Reading the interface of a minibinder and a Burkholderia protein

The binder covers a largely helical surface of its target, a DnaB-like helicase N-terminal domain-containing protein from Burkholderia, where aromatic and aliphatic side chains mix with polar ones. The target sequence shown may be just one domain. Every structure here, and every gain, loss or tie in binding, is a computed estimate rather than a measurement.

Target sequence: MLIDETDEYTFGEQIVLNAYLCRMARADTDWAWLCPADFSHDLHGRIFRHIRKLACEGTEHNVATVLDSMLTDRRSCVTPAVREYVEWLADGLPLPIAATQRAFHAFMQSTVSRRLHALTGAHAE

Starting binder sequence: SEEEYFEAFDKIDSYLQNGEIDKAEEALEEFVREASGKENPEIVRQVKGQFNFMISFYRYLEERHRRRRRRR

Folding the sequences together gives this model.
Amino acid sequence: MLIDETDEYTFGEQIVLNAYLCRMARADTDWAWLCPADFSHDLHGRIFRHIRKLACEGTEHNVATVLDSMLTDRRSCVTPAVREYVEWLADGLPLPIAATQRAFHAFMQSTVSRRLHALTGAHAE
Amino acid sequence: SEEEYFEAFDKIDSYLQNGEIDKAEEALEEFVREASGKENPEIVRQVKGQFNFMISFYRYLEERHRRRRRRR
């Protein structure tokens, strides 16, 4: 696997990408605040960039379409290992309830805390 | 405020962890109503987006567990 870390924060990023690959990532405006830069792993950011691009274009975002989109982008560097990882994120990632909830909470709390702090700081309160 | 945000976040997350999605939605609506007259509209929009994502994710997680049980 290209990403060997199993810490809770890495798992949280994997969980979010799983949700998008499995049709949760709609191009709805109410929660389209997440950005590729919110991911600490470069590969996760690249995968999400293509998910968001497809959603903005009104195209389905699943394993096949995301990989096709990445293949047309020279900077995405799709290798057999990357393909296997994206497939695993969608179909092979275990989602035990308690661990999944903890990892999702940690990712959401950290990401939004950083962005909210930046927004509040810019407005001086 | 940041403190009000974290209180709402913890409240909503607690409801979601307990499977009380309707209560989480009510808490979100209450937060948005209370914040809309007080806070920067962009901040309110960002927080609303986050809370909606959290609710949608927990619905997805419940649906996925149901499907995995059927496949077994």

The 72-residue minibinder lays its first and third helices along the target helix that runs through F104, M108 and L116. The third also reaches the target's A19, Y20 and W33. Each mutant is made from the current lead, initially the starting binder, and compared with it. All mutations are in the binder.

1. Is F9V positive, negative or null for predicted affinity? Negative, most likely, so the starting binder remains the current lead. F9, in the first helix, rests against the target's H105, M108 and Q109. Valine is probably too short to cover that patch, but the mutant cannot be placed on the target with confidence, so its contacts are unknown.

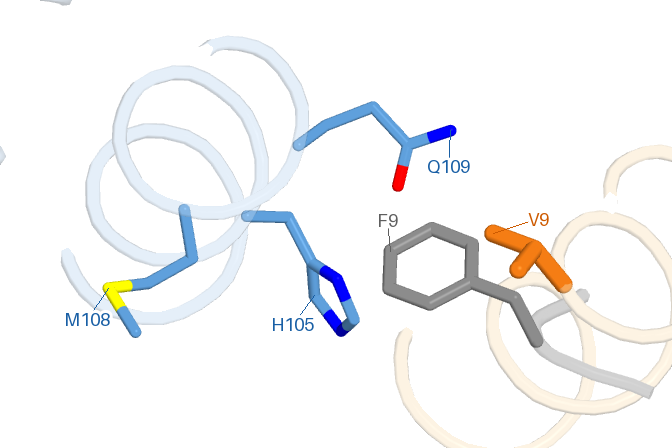
F9V beside target residues H105, M108 and Q109, with the old side chain gray, the new one orange and the target's residues blue. The close-ups each come from a single predicted structure, whose polar contacts are dashed; the text goes by what most predictions agree on, which may be fewer bonds.

2. Would the D10Y and F57W mutant be preferred over the current lead? No, the lead is predicted to bind better and stays. D10, in the first helix, only grazes the target's H105, while F57, in the third, sits among the target's I15, A19, M24, T100 and F104. Both replacements add bulk and might crowd the interface, but no reliable bound arrangement emerges, and neither can be blamed alone.

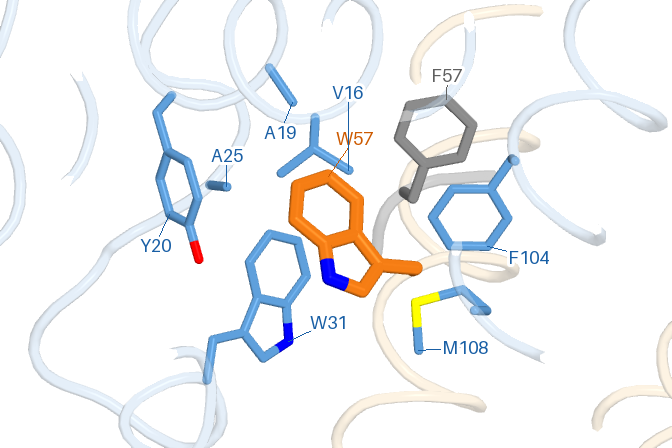
F57W with target residues including A19, Y20, W31 and F104.

3. Does F6M leave binding unchanged? No, predicted binding goes up, and this mutant becomes the current lead. In the first helix, F6 lies against the target's polar S113, whereas methionine reaches the target's V112 and L116. The binder's E2 also meets that leucine. A flexible, oily chain plausibly fits this nonpolar patch better than a rigid ring.

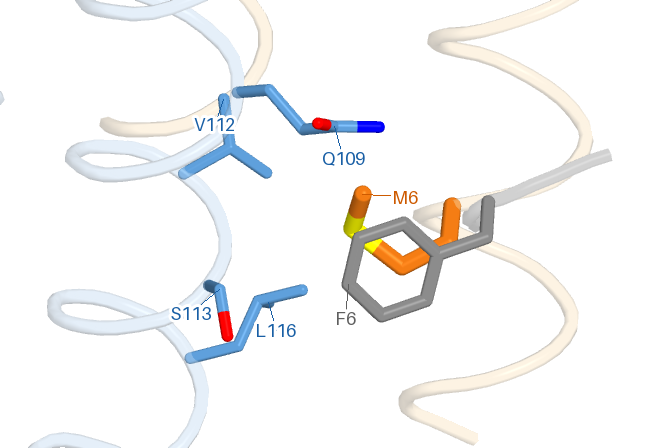
F6M near target residues Q109, V112, S113 and L116.

4. After Q50A and S56A, does the binder attach better than before? Yes, it is predicted to attach better, and both third-helix mutations are carried forward. Q50 contacts the target's W33, M108 and V112 and hydrogen-bonds to the M108 backbone; alanine keeps only W33. Position 56 brushes the target's M24 before and after. Elsewhere, the binder's Q46 gains hydrogen bonds to target W33, and its E2 trades target L116 for a hydrogen bond to S113. Alanine favors helices and may let the partners settle differently, though credit belongs to the pair.

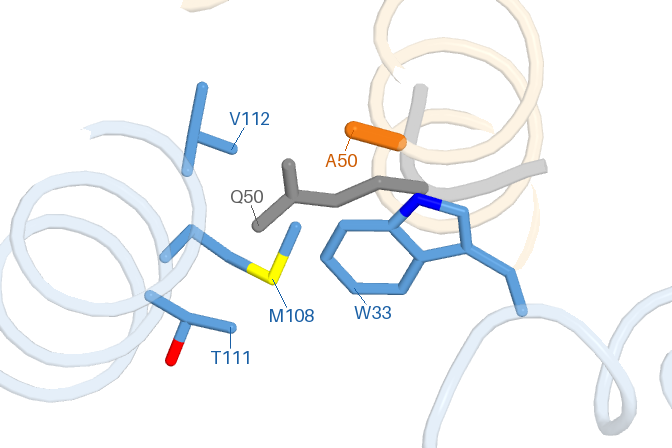
Q50A among target residues W33, M108, T111 and V112.

5. With Q17E, would the binder hold the target more firmly? No, it is expected to hold about as firmly as before, and the current lead stands. Q17, in the first helix, leans on the target's Q101, which the similarly sized but charged glutamate scarcely reaches. That contact seems to contribute little.

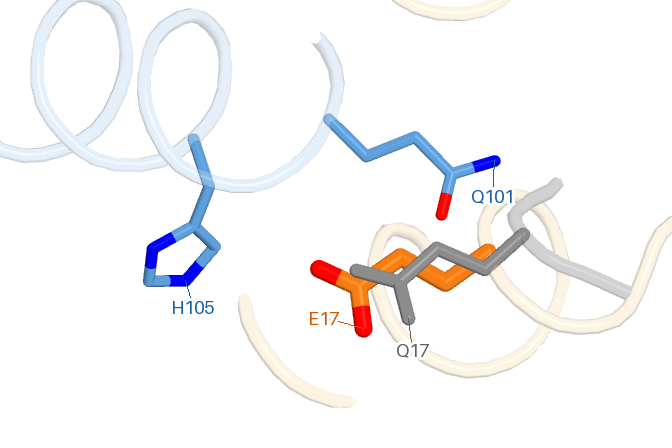
Q17E near target residues Q101 and H105.

6. Does A50M rate as positive, negative or null for predicted affinity? Null, most likely, so alanine stays. Methionine extends this third-helix position beyond the target's W33 to V112, R115 and L116. Meanwhile the first helix's contacts shift: the binder's Y5 gains target T120, but its E2 loses the hydrogen bond to target S113 and its D13 no longer rests on H105. The gains and losses may cancel.

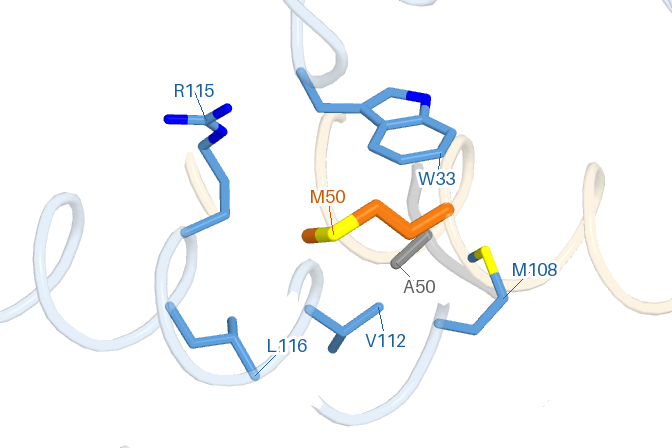
A50M with target residues W33, M108, V112, R115 and L116.

7. Would the F53Y mutant be favored over the current lead? No, the lead binds better in the prediction and is kept. F53, in the third helix, nestles among the target's Y20, W33, L34, F104 and M108. Tyrosine keeps most of these neighbors and hydrogen-bonds to Y20, while the binder's F57 loses target A19. One new hydrogen bond may not repay the cost of fitting a hydroxyl into so hydrophobic a pocket.

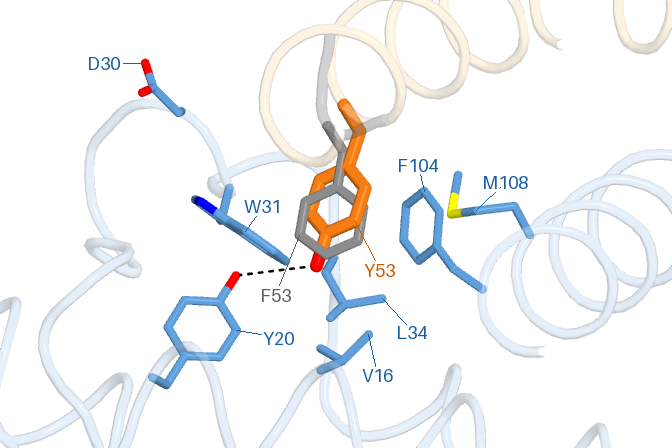
F53Y amid target residues including Y20, W31, L34, F104 and M108.

8. Is binding unchanged by R64Q? Yes, predicted binding is about the same, and the current lead keeps arginine. Late in the third helix, R64 lies along the target's L95; the shorter, neutral glutamine merely skims the target's C22. Neither the charge nor the leucine contact appears essential.

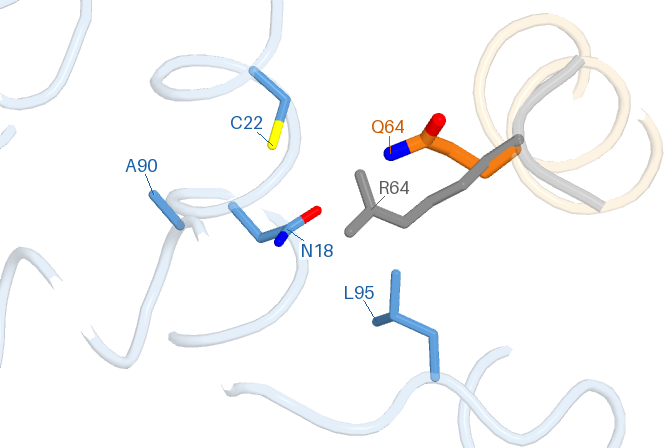
R64Q near target residues N18, C22, A90 and L95.

9. Does the binder attach better after F53G? No, it is predicted to attach far less well, and F53 stays. Glycine gives up all the ring's packing in the target pocket around Y20, F104 and M108, offering only a backbone hydrogen bond to the target's W31. The binder's Q46 also loses its hydrogen bonds to target W33, and its M54 loses target M108. An emptied pocket and a more flexible third helix could both contribute.

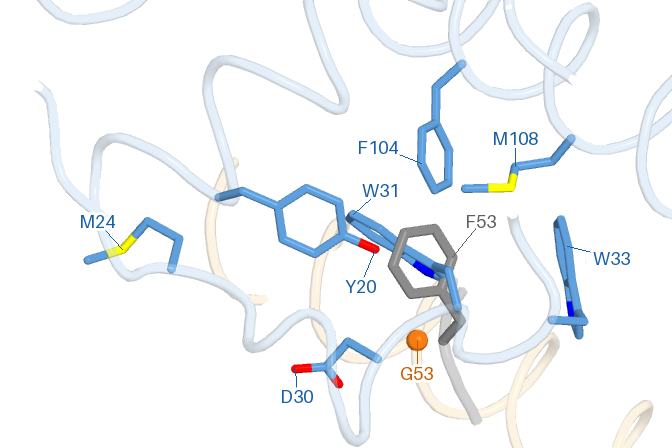
F53G with target residues including Y20, W31, W33, F104 and M108.

10. If M54F were made, would the grip be firmer? No, the computed grip is weaker, and the current lead is retained. M54, in the third helix, rests on the target's F104 and M108. Phenylalanine keeps both and adds H105, but the binder's neighboring F53 loses target L34. The stiffer, bulkier side chain may disturb the fit next door.

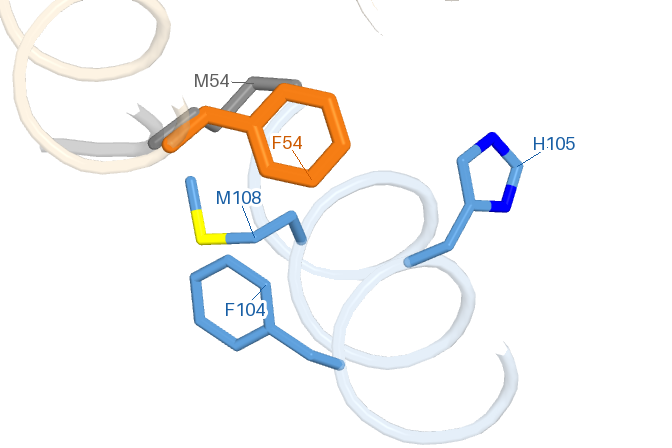
M54F against target residues F104, H105 and M108.

11. Are D10N and F57V together positive, negative or null for predicted affinity? Positive, most likely, and this mutant becomes the current lead. In the first helix, position 10 only grazes the target's H105 before and after, but sheds its negative charge. In the third, F57 contacts the target's I15, A19 and F104, whereas valine contacts W31 and F104, and the binder's Y60 gains packing against target N18. A smaller residue at 57 may let the helix sit more comfortably, which would fit mutant 2, but both mutants also change position 10.

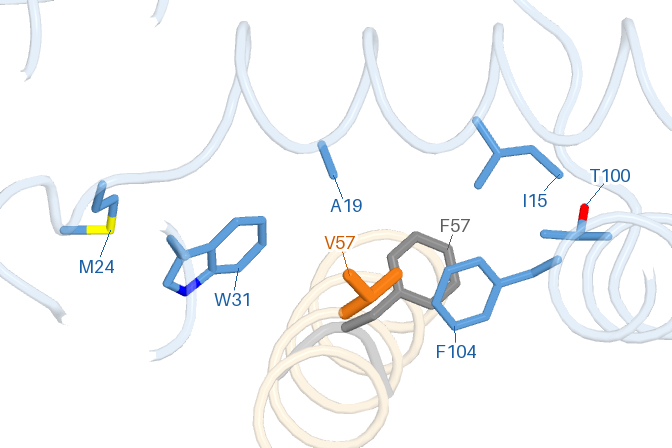
F57V among target residues including I15, A19, W31 and F104.

12. Would the I43V mutant be preferred for engaging the target? No, neither it nor the current lead is predicted to bind better, so isoleucine stays. Early in the third helix, I43 touches the target's L119, while the shorter valine touches L116. Exchanging one leucine partner for another seems an even trade.

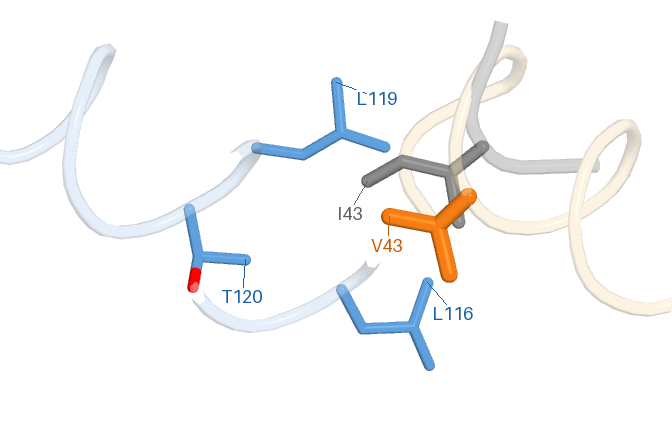
I43V near target residues L116, L119 and T120.

13. Do F53W and Y58I leave binding unchanged? No, predicted binding falls sharply, and neither third-helix mutation is kept. Tryptophan hydrogen-bonds to the target's Y20 and reaches V16 and D30, but loses the phenylalanine's contacts with W31 and F104. Isoleucine at 58 keeps the target's F104 and exchanges Q101 for H105, while the binder's F9 loses that histidine. The larger ring may fit the pocket poorly, although the loss of Y58 could matter too.

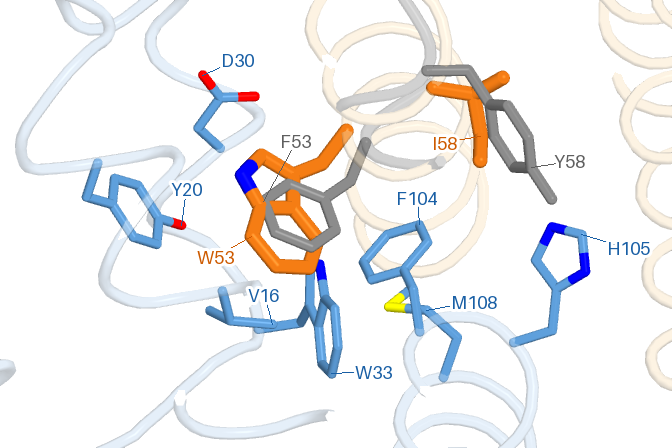
F53W and Y58I with target residues including Y20, W33, F104 and H105.

14. After H65Q, does the binder attach any better? No, it is modelled as attaching about as before, and the current lead stands. Histidine and glutamine both rest on the target's I97 from the far end of the third helix, though the binder's Y60 loses its packing on target N18. This spot appears to accept either polar side chain.

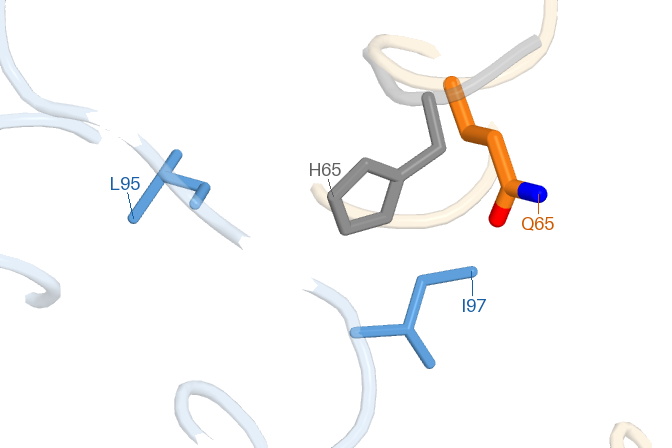
H65Q beside target residues L95 and I97.

15. Given V47I and A50P, would the binder hold on more firmly? No, it is predicted to hold far less firmly, and both mutations are dropped. V47 touches the target's L116, but isoleucine finds no lasting partner. Proline at 50 keeps the target's W33 and adds V112, while the binder's Q46 loses its backbone hydrogen bond to W33. Proline lacks the backbone NH that a helix needs, so distortion of the third helix is a plausible cause, though neither mutation is tested alone.

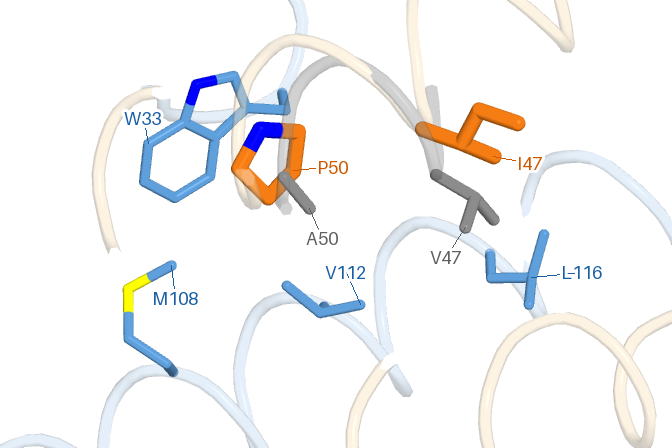
V47I and A50P with target residues W33, M108, V112 and L116.

16. Is the predicted effect of R68K on affinity positive, negative or null? Null, most likely, and the current lead is unchanged. Near the tip of the third helix, neither arginine nor lysine makes sustained contact with the target. Swapping one positive side chain for another there would be expected to matter little.

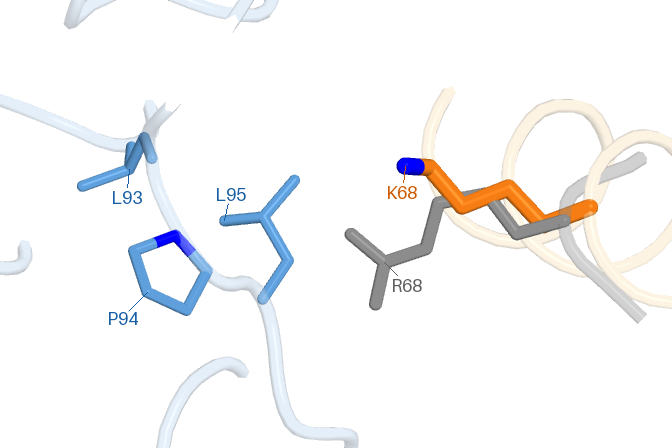
R68K with target residues L93, P94 and L95.

17. Would the E2K and F53H mutant be chosen over the current lead? No, the lead is expected to bind better and remains. At the start of the first helix, E2 brushes the target's S113, while lysine has no steady partner. Histidine at 53 keeps the target's Y20, F104 and M108 but loses W31, W33 and L34. A smaller, more polar ring probably suits this pocket less well, though the charge reversal may share the blame.

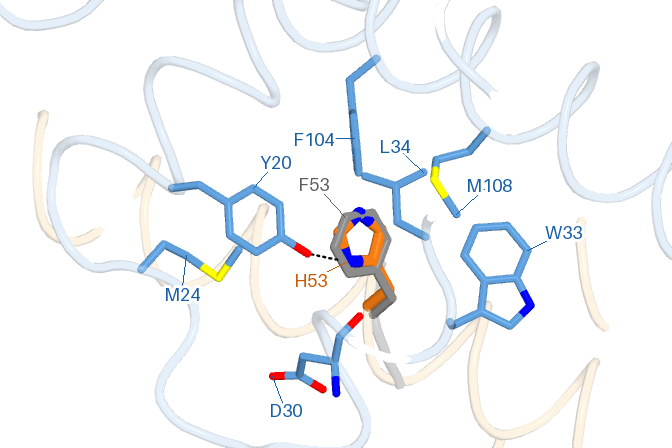
F53H among target residues including Y20, W33, L34, F104 and M108.

18. Does Q46R leave binding where it is? Yes, computed binding is essentially unchanged, so glutamine stays. Q46, in the third helix, hydrogen-bonds to the target's W33 and R115 and touches L119. Arginine keeps L119 and adds A32, but loses those hydrogen bonds and brings a positive charge close to R115. The contacts do not explain why this costs so little.

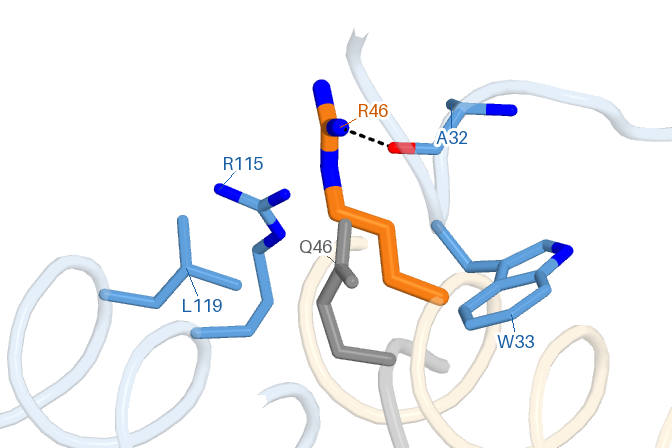
Q46R near target residues A32, W33, R115 and L119.

19. With V47M, does the binder attach better than before? Yes, it is predicted to attach better, and the mutant becomes the current lead. From the third helix, valine reaches only the target's L116, while methionine spans V112 and L116. Its longer, unbranched chain probably covers this hydrophobic patch more fully, and it also suits a helix better than valine does.

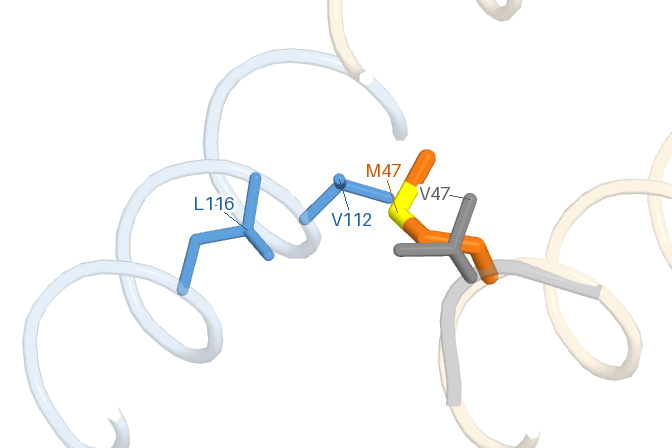
V47M against target residues V112 and L116.

The best design overall carries F6M, D10N, V47M, Q50A, S56A and F57V. It is predicted to bind far better than the starting binder, with a confidently modelled interface. M6 is not among its steady contacts, so the packing seen in mutant 3 may not be the whole reason for that mutation's benefit.

Final binder sequence: SEEEYMEAFNKIDSYLQNGEIDKAEEALEEFVREASGKENPEIVRQMKGAFNFMIAVYRYLEERHRRRRRRR

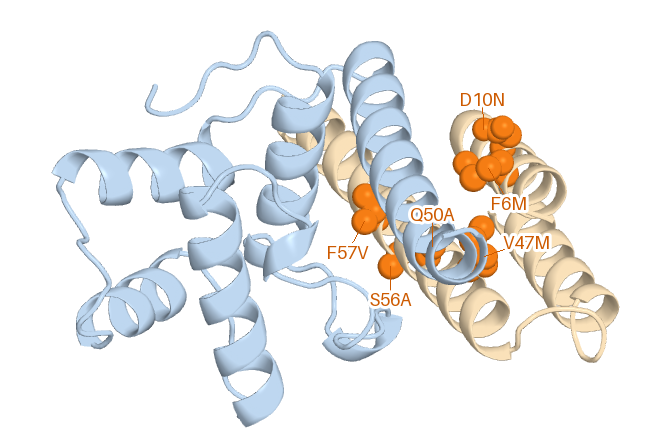
The whole final complex, with the target pale blue, the binder pale orange and the side chains that differ from the start as orange spheres.

What, then, does this target want? Above all, the predictions favor phenylalanine at binder position 53, filling the pocket lined by the target's Y20, W33, L34, F104 and M108. They also favor phenylalanine over valine at 9, against the target's H105, M108 and Q109, and flexible methionines at 47, on target V112 and L116, at 54, on target F104 and M108, and at 6. Alanines at 50 and 56 are favored as a pair, as is valine at 57 with asparagine at 10. Binder positions 17, 43, 46, 64, 65 and 68 tolerate the substitutions tried, with no predicted gain.

The predictions argue against emptying the pocket at 53 or putting a more polar ring in it, and against an aromatic ring at 54. Less certainly, because these mutations come in pairs, they disfavor tryptophan at 53 or 57 and proline at 50. On this surface they favor well-fitted nonpolar side chains on an intact helix over extra bulk or extra hydrogen bonds.